# An antibody Fv against a bacterial HTH merR-type domain-containing protein

Target sequence: MKIDLENSNRLYYSIKEVATHFGVNESLLRFWETEFNIINPRKTDGGARQYTKKNIEDIAVVYHLVKEKGLTLEGARQTLKQRKDEETRKVQVIQKLEQIKKELEDLEREFDSSFD

Starting Fv: VH: EVQLQQSGAELVKAGASVKLSCPASGLDFENYASHWVKQRPEQGLEWIGRIFPSFRATKFDPKFQGKATITADTSSNTAYLQLSSLTSEDTAVYYCARDRDDGNYYWGQGTTLTVSS VL: DIQMTQSSSSFSVSLGDRVTITCKATEDISSDLAWYQQKPGSAPRLLISGASTLQTGVPSRFSGSGSGKDYTLSITSLQTEDVATYYCQQDKKGSLTFGGGTKLEIK

Structure prediction before any mutation:
Amino acid sequence: MKIDLENSNRLYYSIKEVATHFGVNESLLRFWETEFNIINPRKTDGGARQYTKKNIEDIAVVYHLVKEKGLTLEGARQTLKQRKDEETRKVQVIQKLEQIKKELEDLEREFDSSFD
Amino acid sequence: EVQLQQSGAELVKAGASVKLSCPASGLDFENYASHWVKQRPEQGLEWIGRIFPSFRATKFDPKFQGKATITADTSSNTAYLQLSSLTSEDTAVYYCARDRDDGNYYWGQGTTLTVSS
Amino acid sequence: DIQMTQSSSSFSVSLGDRVTITCKATEDISSDLAWYQQKPGSAPRLLISGASTLQTGVPSRFSGSGSGKDYTLSITSLQTEDVATYYCQQDKKGSLTFGGGTKLEIK
């Protein structure tokens, strides 16, 4: 049974519900948790895993890379690292563009005041 | 239920190698981790390592890297532990354990290995 | 990686006693802790999983507690069949790490 993440107001899902959602064993989900840093669900006092929508989205990425694209575990880990590095570079570029924008606005202001 | 019927006792000379087996009953062997645990006479339990068969993904306790090799044969639903360059320190009972969906383990009955000089 | 320490290697106990066995991890294991009983010649028997969840068929005189790095197994009203060695075990990082064991001996 698939989870409808867009229309659910639930905060947490059990490992059984997540395993059913992806069509995999609970043991595989626990194994991926040990192999992929992005998969890190919280646990109850009794040790039961509580999966958020974010956790399920992260598992979906791993599922896609490993089950659908057929990457090795190491290949999937390197792909996830590359995505993170690209996102970091995007943020740095945006910050630099904002700095350039401010410098151009300051120069325009200085130019305007020179003619008054 | 899953039953783990480990191979019988072994008597092996120092310097040789041995391969212990842990055939599992039941379905879906390749999607559950298989673990190996060592217990020397009158000593505690030591985890050796595990394999996740569908990925052939192994992990070992650092103390056993270079000593132990863990493999799996999905056609026979069997996990294997190979120990090399045997010494008297390798004399022990070796247990296999297999993951369950509830996060617990099935345990085998243990295989006694005796290393003779 | 994670190491598990049981503070006592053995206890001399009397029937009917309350016995407390402690286990300490080198880092927070988030209650990914089990307690096992082992009698000579037998594989370990799971008593408690998730630090506090009593397994089916285990007498209610056994209980587990703790969090973070510090965990406790308690046995109330000790019986003769409880004479065994007890191990804590964690698997937070996908490896089975055992404590050194605590052997219970009568008298």
């Amino acid at each position: 049974m698939k989870i409808d993440l867009e229309n659910s107001n639930r905060l947490y899902y059990s490992i059984k519900e997540v395993a059913t959602h992806f069509g995999v064993n609970e043991s595989l989900l626990r194994f991926w948790e040990t192999e992929f840093n992005i998969i890190n669900p919280r646990k109850t006092d009794g040790g039961a895993r509580q999966y958020t929508k974010k956790n399920i989205e992260d598992i979906a990425v791993v599922y896609h890379l490993v089950k659908e694209k057929g990457l090795t575990l190491e290949g999937a880990r390197q792909t996830l690292k590359q995505r993170k590095d690209e996102e970091t570079r995007k943020v740095q570029v945006i910050q630099k563009l904002e700095q350039i924008k401010k410098e151009l606005e300051d120069l325009e202001r200085e130019f305007d005041s020179s003619f008054d | 239920e899953v039953q783990l019927q480990q191979s019988g006792a072994e008597l092996v000379k120092a310097g040789a190698s041995v391969k212990l087996s842990c055939p599992a009953s039941g379905l879906d062997f390749e999607n559950y981790a298989s673990h190996w645990v060592k217990q020397r006479p009158e000593q505690g339990l030591e985890w050796i390592g595990r394999i996740f068969p569908s990925f052939r993904a192994t992990k070992f306790d650092p103390k056993f890297q270079g000593k132990a090799t863990i493999t799996a044969d999905t056609s026979s639903n069997t996990a294997y532990l190979q120990l090399s360059s045997l010494t008297s320190e390798d004399t022990a009972v070796y247990y296999c354990a297999r993951d369950r969906d509830d996060g617990n383990y099935y345990w085998g009955q243990g295989t006694t290995l005796t290393v003779s000089s | 990686d994670i190491q598990m320490t049981q503070s006592s290697s053995s206890f001399s106990v009397s029937l009917g006693d309350r016995v407390t066995i402690t286990c300490k991890a080198t880092e927070d294991i988030s209650s990914d802790l089990a307690w096992y009983q082992q009698k000579p010649g037998s594989a370990p028997r799971l008593l408690i999983s998730g630090a506090s969840t009593l397994q089916t068929g285990v007498p209610s005189r056994f209980s587990g507690s703790g969090s973070g790095k510090d965990y406790t197994l308690s046995i109330t009203s000790l019986q003769t069949e409880d004479v065994a060695t007890y191990y804590c075990q964690q698997d937070k990082k996908g490896s089975l790490t055992f404590g050194g064991g605590t052997k219970l001996e009568i008298k």

The site on this MerR-type protein combines a helical face (E26 to E35, with V66, K67 and L73), the adjoining loop residue N25, and a strand-and-loop segment from K43 to R49. Target residues carry no prefix, while H: and L: mark the binder's heavy and light chains, each numbered sequentially. All structures and binding effects here are computed, not measured.

At the start, CDR-H1 meets N25 and S27, CDR-H2 covers the hydrophobic patch around F31, CDR-H3 engages E26, S27 and R30, and CDR-L1 reaches K43.

## The heavy-chain loops on the helical face

Trial 1 makes H:N31L in CDR-H1, where the asparagine only grazes N25, S27 and L28. As modeled, it appears to impair binding severely. No reliable pose emerges, but a purely hydrophobic side chain may suit this partly polar edge poorly.

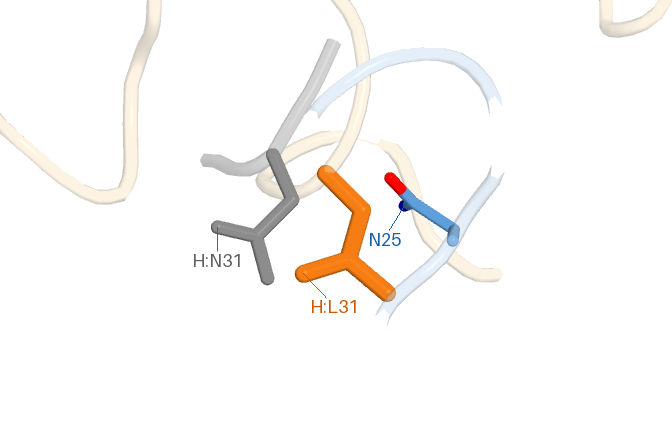
H:N31L beside N25, with the old side chain gray, the new one orange and target residues blue. Only one of the repeated predictions is pictured each time, with dashes for its possible hydrogen bonds; the discussion ignores those that don't recur across predictions.

Trial 2 makes H:D101Y in CDR-H3, where the aspartate rests against E26 and hydrogen-bonds to R30 through its backbone. The prediction flags a large affinity loss. The Fv cannot be placed with confidence, perhaps because the ring is too bulky here.

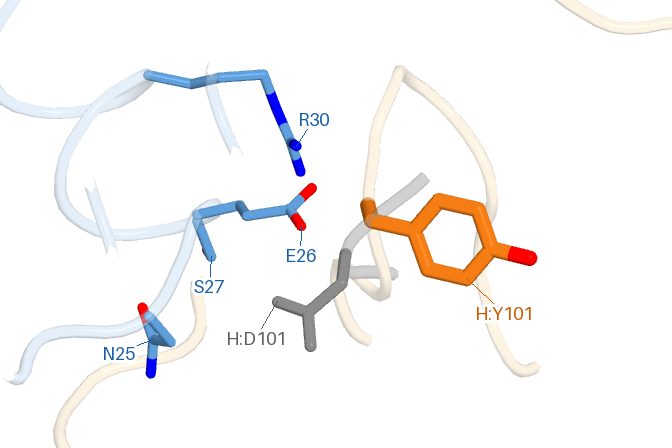
H:D101Y with N25, E26, S27 and R30.

Trial 3, H:D102Y, replaces the next aspartate, which only brushes R30. Swapped into the parent sequence, it is predicted to weaken binding sharply. The model settles on no pose, which so faint an original contact does not explain.

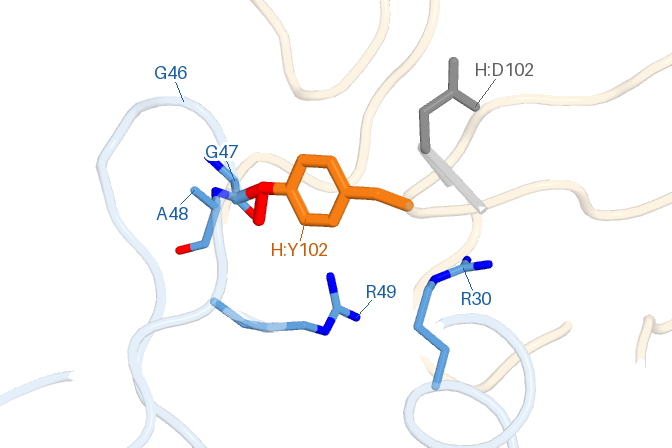
H:D102Y with R30 and G46 to R49.

Trial 4, H:F55I, replaces a CDR-H2 ring lying against L28, F31, V66 and L73. The modeled result is much poorer binding, with no dependable pose. Isoleucine is also hydrophobic, so the patch probably needs the reach and flat surface of phenylalanine.

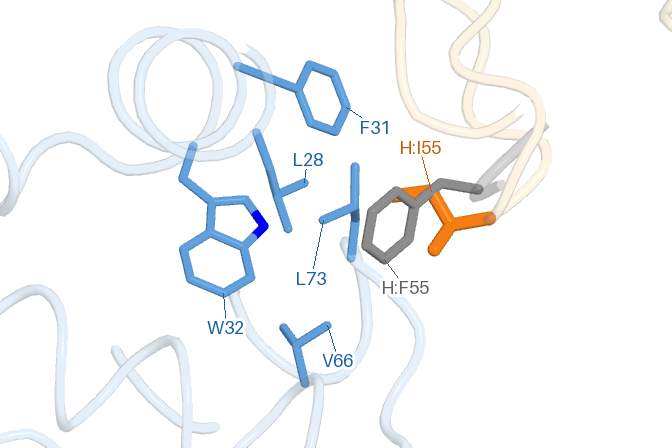
H:F55I with L28, F31, W32, V66 and L73.

## CDR-L1 and the target's strands

Trial 5, L:D32E, lengthens an aspartate that lies against K43 and forms a salt bridge with it. The prediction flags an affinity gain. Glutamate keeps both contacts and adds a salt bridge to R49, while H:D101 gains hydrogen bonds to the backbone of E26 and S27. Reaching both basic residues seems to outweigh a close approach to the like-charged E33. The substitution joins the parent sequence.

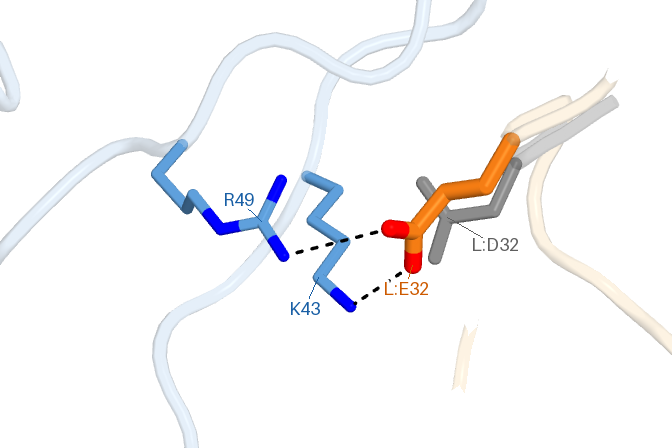
L:D32E with K43 and R49.

## Around N25 to R30, and CDR-L3

Trial 6, H:D101G, removes the side chain that now bonds to the backbone of E26 and S27. In the parent sequence, this change greatly reduces predicted binding. Glycine only skims E26, and the backbone bond to R30 goes too. Elsewhere, L:S30 meets K43 and L:K92 comes near that lysine's like charge. Lost hydrogen bonds and a looser loop are the likely costs.

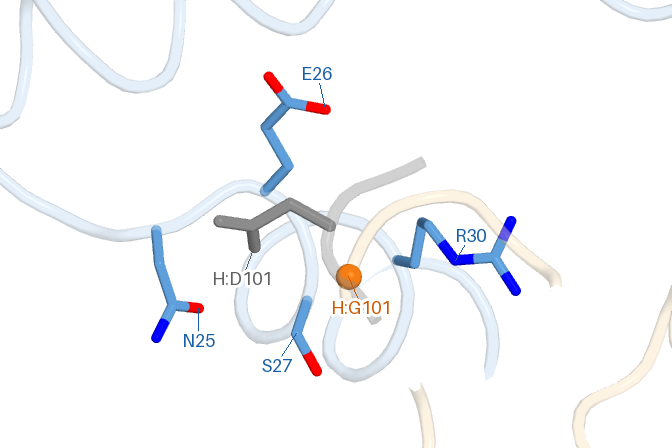
H:D101G with N25, E26, S27 and R30.

Trial 7, H:N31D, puts a charge on a residue in faint contact with N25, S27, L28 and K67. In the model, it appears to enhance binding. Its backbone now hydrogen-bonds to S27 and L:S30 settles against K43, although H:D28 loses its bond to N25. The benefit may come from how the loop sits, since no new salt bridge appears. H:N31D is carried forward.

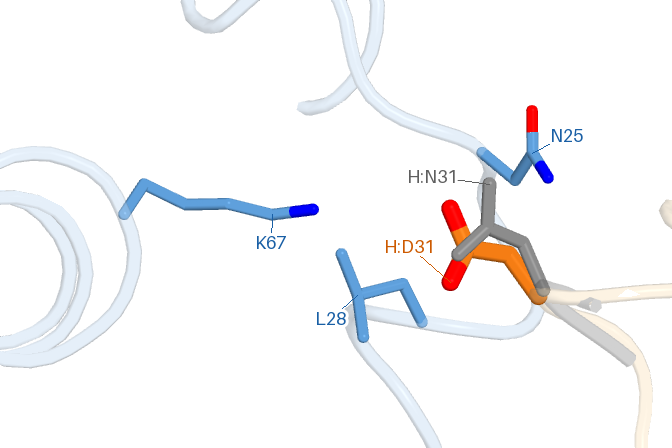
H:N31D with N25, L28 and K67.

Trial 8, L:S95T, alters a CDR-L3 serine with no lasting target contact. Predicted affinity stays about level, and the parent sequence stands. Threonine makes no stable contact either, which probably explains the indifference.

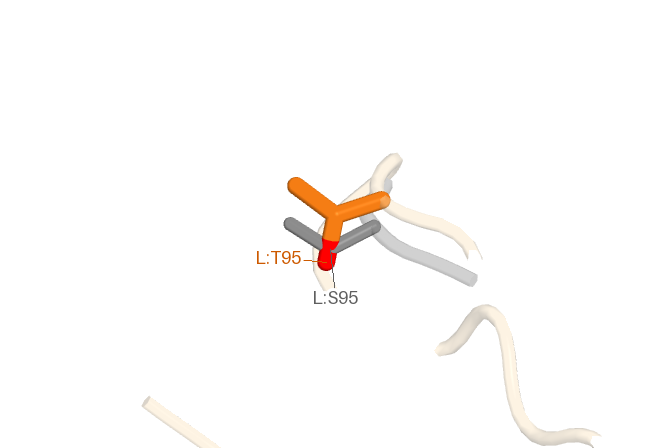
L:S95T, with no target residue near enough to draw.

Trial 9, H:D102E, extends the aspartate that brushes R30. Placed in the parent sequence, it strongly impairs computed binding. Glutamate only grazes E26 and R30, while H:D101 loses its bond to the E26 backbone. The charge is unchanged, so the harm may come from disturbing the neighboring residue in this parent sequence.

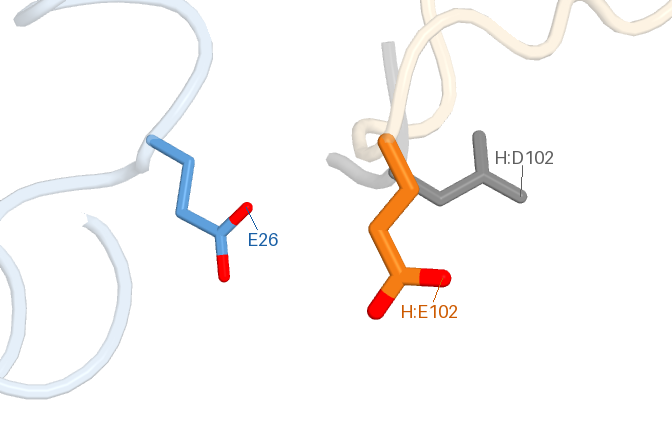
H:D102E with E26.

Trial 10 is H:D31E+H:D101V. Beforehand, the H:D31 backbone bonds to S27, and H:D101 bonds to E26 and R30. The modeled pair appears to bind far more weakly. H:E31 keeps the S27 bond and adds packing against N25, whereas H:V101 holds no lasting contact. Valine is the likelier culprit, though neither substitution is tested alone.

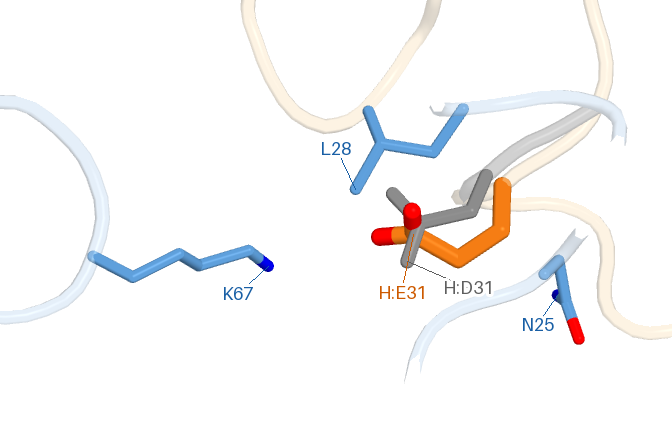
H:D31E with N25, L28 and K67.

Trial 11, H:R100D, reverses the charge of a CDR-H3 residue whose backbone bonds to R30. The calculation flags a steep affinity loss. That bond survives, but H:D101 loses its bond to the E26 backbone and H:D102 sits close to the like-charged E26. In this setting, four consecutive aspartates may shift the loop unfavorably.

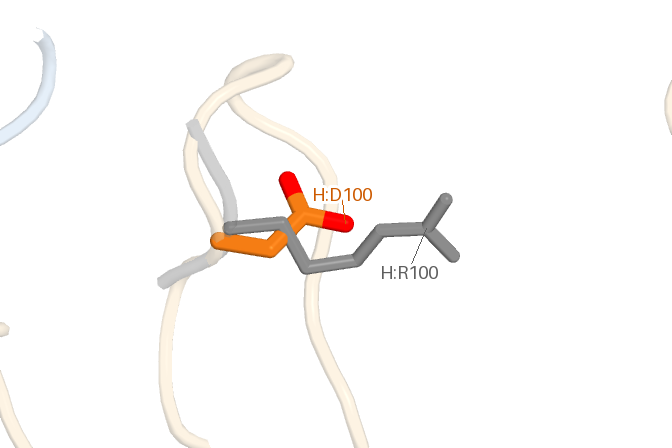
H:R100D, with no target residue near enough to draw.

## The F31 patch

Trial 12, H:A57G+H:D101S, trims a CDR-H2 alanine resting on F31 and the aspartate bonded to E26 and R30. Swapped into the parent sequence, the pair is predicted to damage binding badly. Without a trustworthy pose the two effects cannot be separated, though the result agrees with the earlier replacements of H:D101.

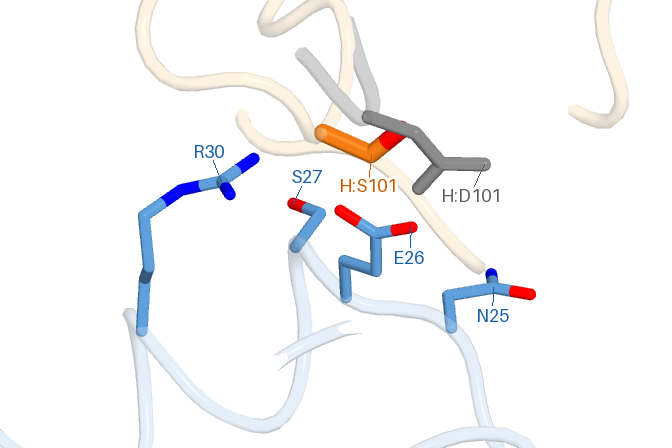
H:D101S laid onto the earlier design's pose, with N25, E26, S27 and R30.

Trial 13, H:A33F+L:K93G, changes a CDR-H1 alanine that grazes S27 and a CDR-L3 lysine that grazes T34. As modeled, the pair improves binding. H:F33 packs against F31, while L:G93 stays marginal at T34. The H:D31 bond to S27 and the salt bridge from H:R50 to E35 disappear, and H:D101 nears the charge of E26. Aromatic packing plausibly outweighs these costs, but the glycine may also contribute. Both substitutions enter the parent sequence.

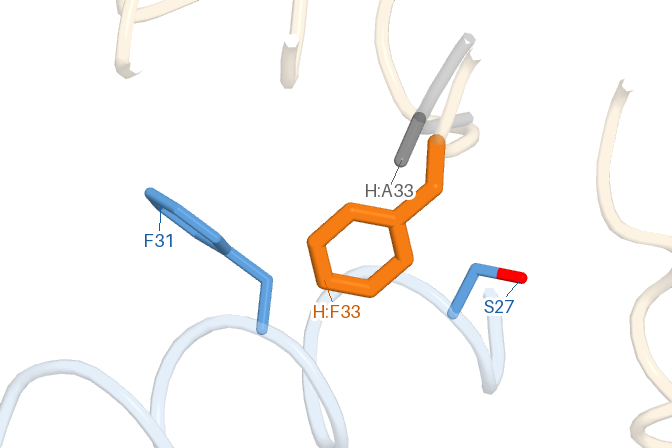
H:A33F with S27 and F31.

Trial 14, H:A57S+H:R100D, changes the alanine on F31 and the arginine whose backbone bonds to R30. The prediction flags no real affinity change, so the parent sequence stays. Both contacts persist, H:R50 regains E35 and H:F55 reaches W32, while H:D102 approaches the like-charged E26. Either the serine or the newer parent sequence may offset the earlier cost of H:R100D.

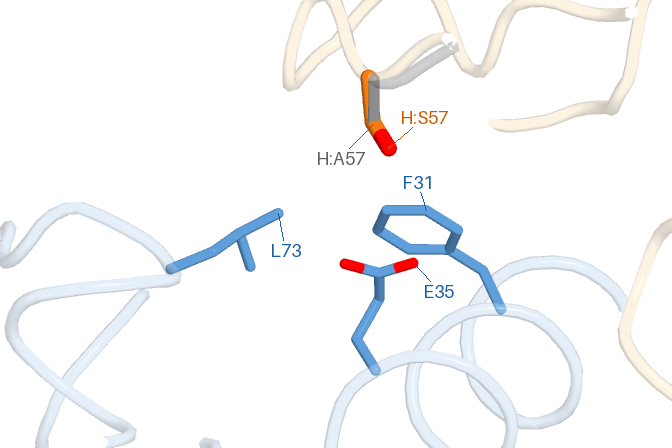
H:A57S with F31, E35 and L73.

Trial 15, H:F52S, removes a CDR-H2 ring packed against S27, L28 and F31. Introduced into the parent sequence, it sharply lowers predicted binding. No convincing pose remains, probably because a small polar side chain cannot cover that surface.

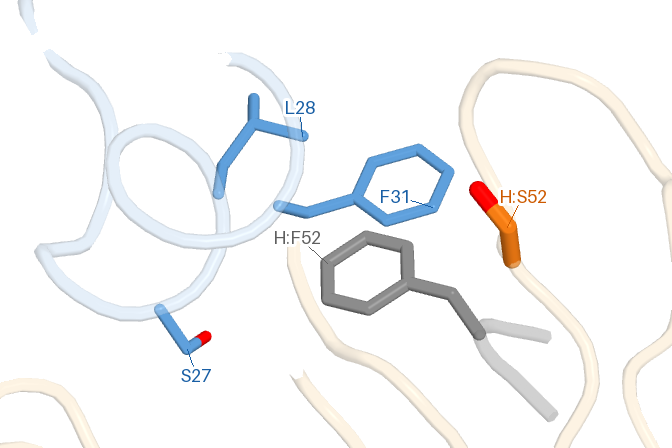
H:F52S with S27, L28 and F31.

## The edges at R30 and N25

Trial 16 is H:R100D+H:D102E. The arginine's backbone bonds to R30, and the aspartate now has no stable contact. Modeled binding appears essentially unaffected, and the pair is not kept. H:D100 preserves the backbone bond, H:E102 brushes R30, and H:R50 again pairs with E35. Each substitution alone is very costly in the earlier parent sequence, so their effects seem to depend on context.

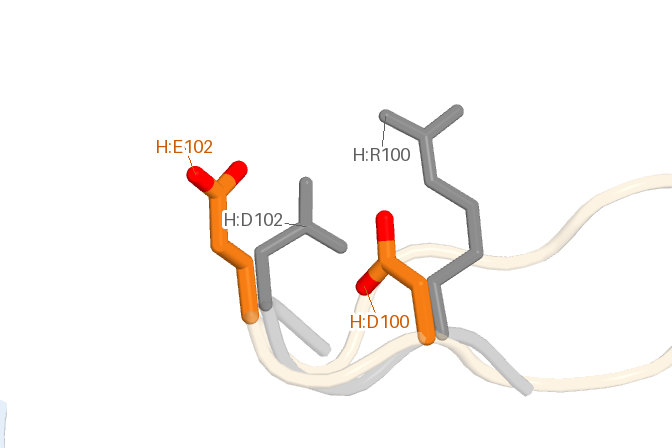
H:R100D+H:D102E, with no target residue near enough to draw.

Trial 17, H:D31Y, replaces an aspartate whose backbone now bonds to N25. Computed affinity is about the same, and the aspartate stays. Tyrosine keeps that bond, lies against L28 and hydrogen-bonds to K67. H:D101 gains contacts with N25, while H:Y32 leaves S27. The position appears to have room for a large side chain with a polar tip, though the added contacts bring no net benefit.

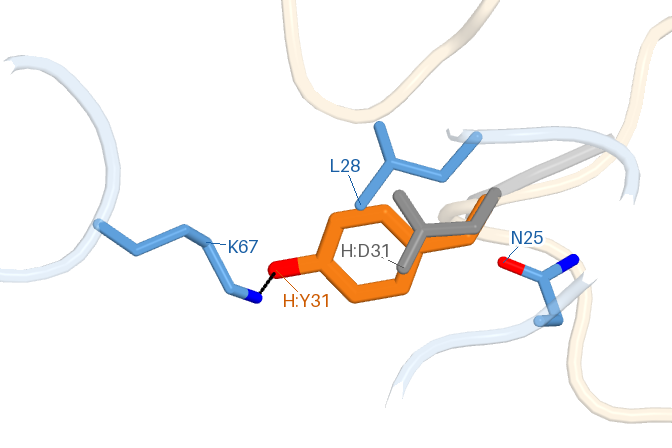
H:D31Y with N25, L28 and K67.

## The whole interface

The best design carries H:N31D+H:A33F+L:D32E+L:K93G. It has a confidently modeled interface and is predicted to bind far better than the starting Fv.

Best design: VH: EVQLQQSGAELVKAGASVKLSCPASGLDFEDYFSHWVKQRPEQGLEWIGRIFPSFRATKFDPKFQGKATITADTSSNTAYLQLSSLTSEDTAVYYCARDRDDGNYYWGQGTTLTVSS VL: DIQMTQSSSSFSVSLGDRVTITCKATEDISSELAWYQQKPGSAPRLLISGASTLQTGVPSRFSGSGSGKDYTLSITSLQTEDVATYYCQQDKGGSLTFGGGTKLEIK

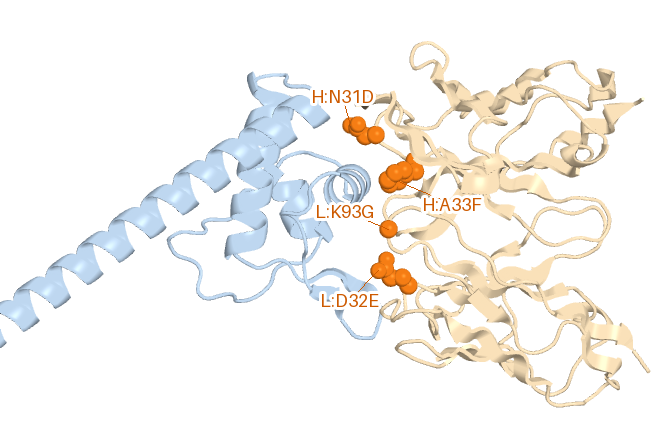
The final complex, with the target pale blue, the binder pale orange and side chains that differ from the start as orange spheres.

The predictions favor aromatic cover of the patch formed by L28, F31, V66 and L73. That means keeping H:F52 and H:F55, where the smaller replacements tried fare badly. H:F33 adds another ring against F31, though its benefit is seen only together with L:K93G.

On the polar side, they favor aspartate at H:101, which joins H:D99 in holding S27 and R30. Every variant that replaces it is predicted to bind far worse. At L:32 they prefer glutamate, an acid long enough to engage both K43 and R49.

At H:31, the models accept aspartate or tyrosine and disfavor leucine. Substitutions at H:R100 and H:D102 are best avoided, since the variants tried are predicted to be neutral at best and very harmful at worst.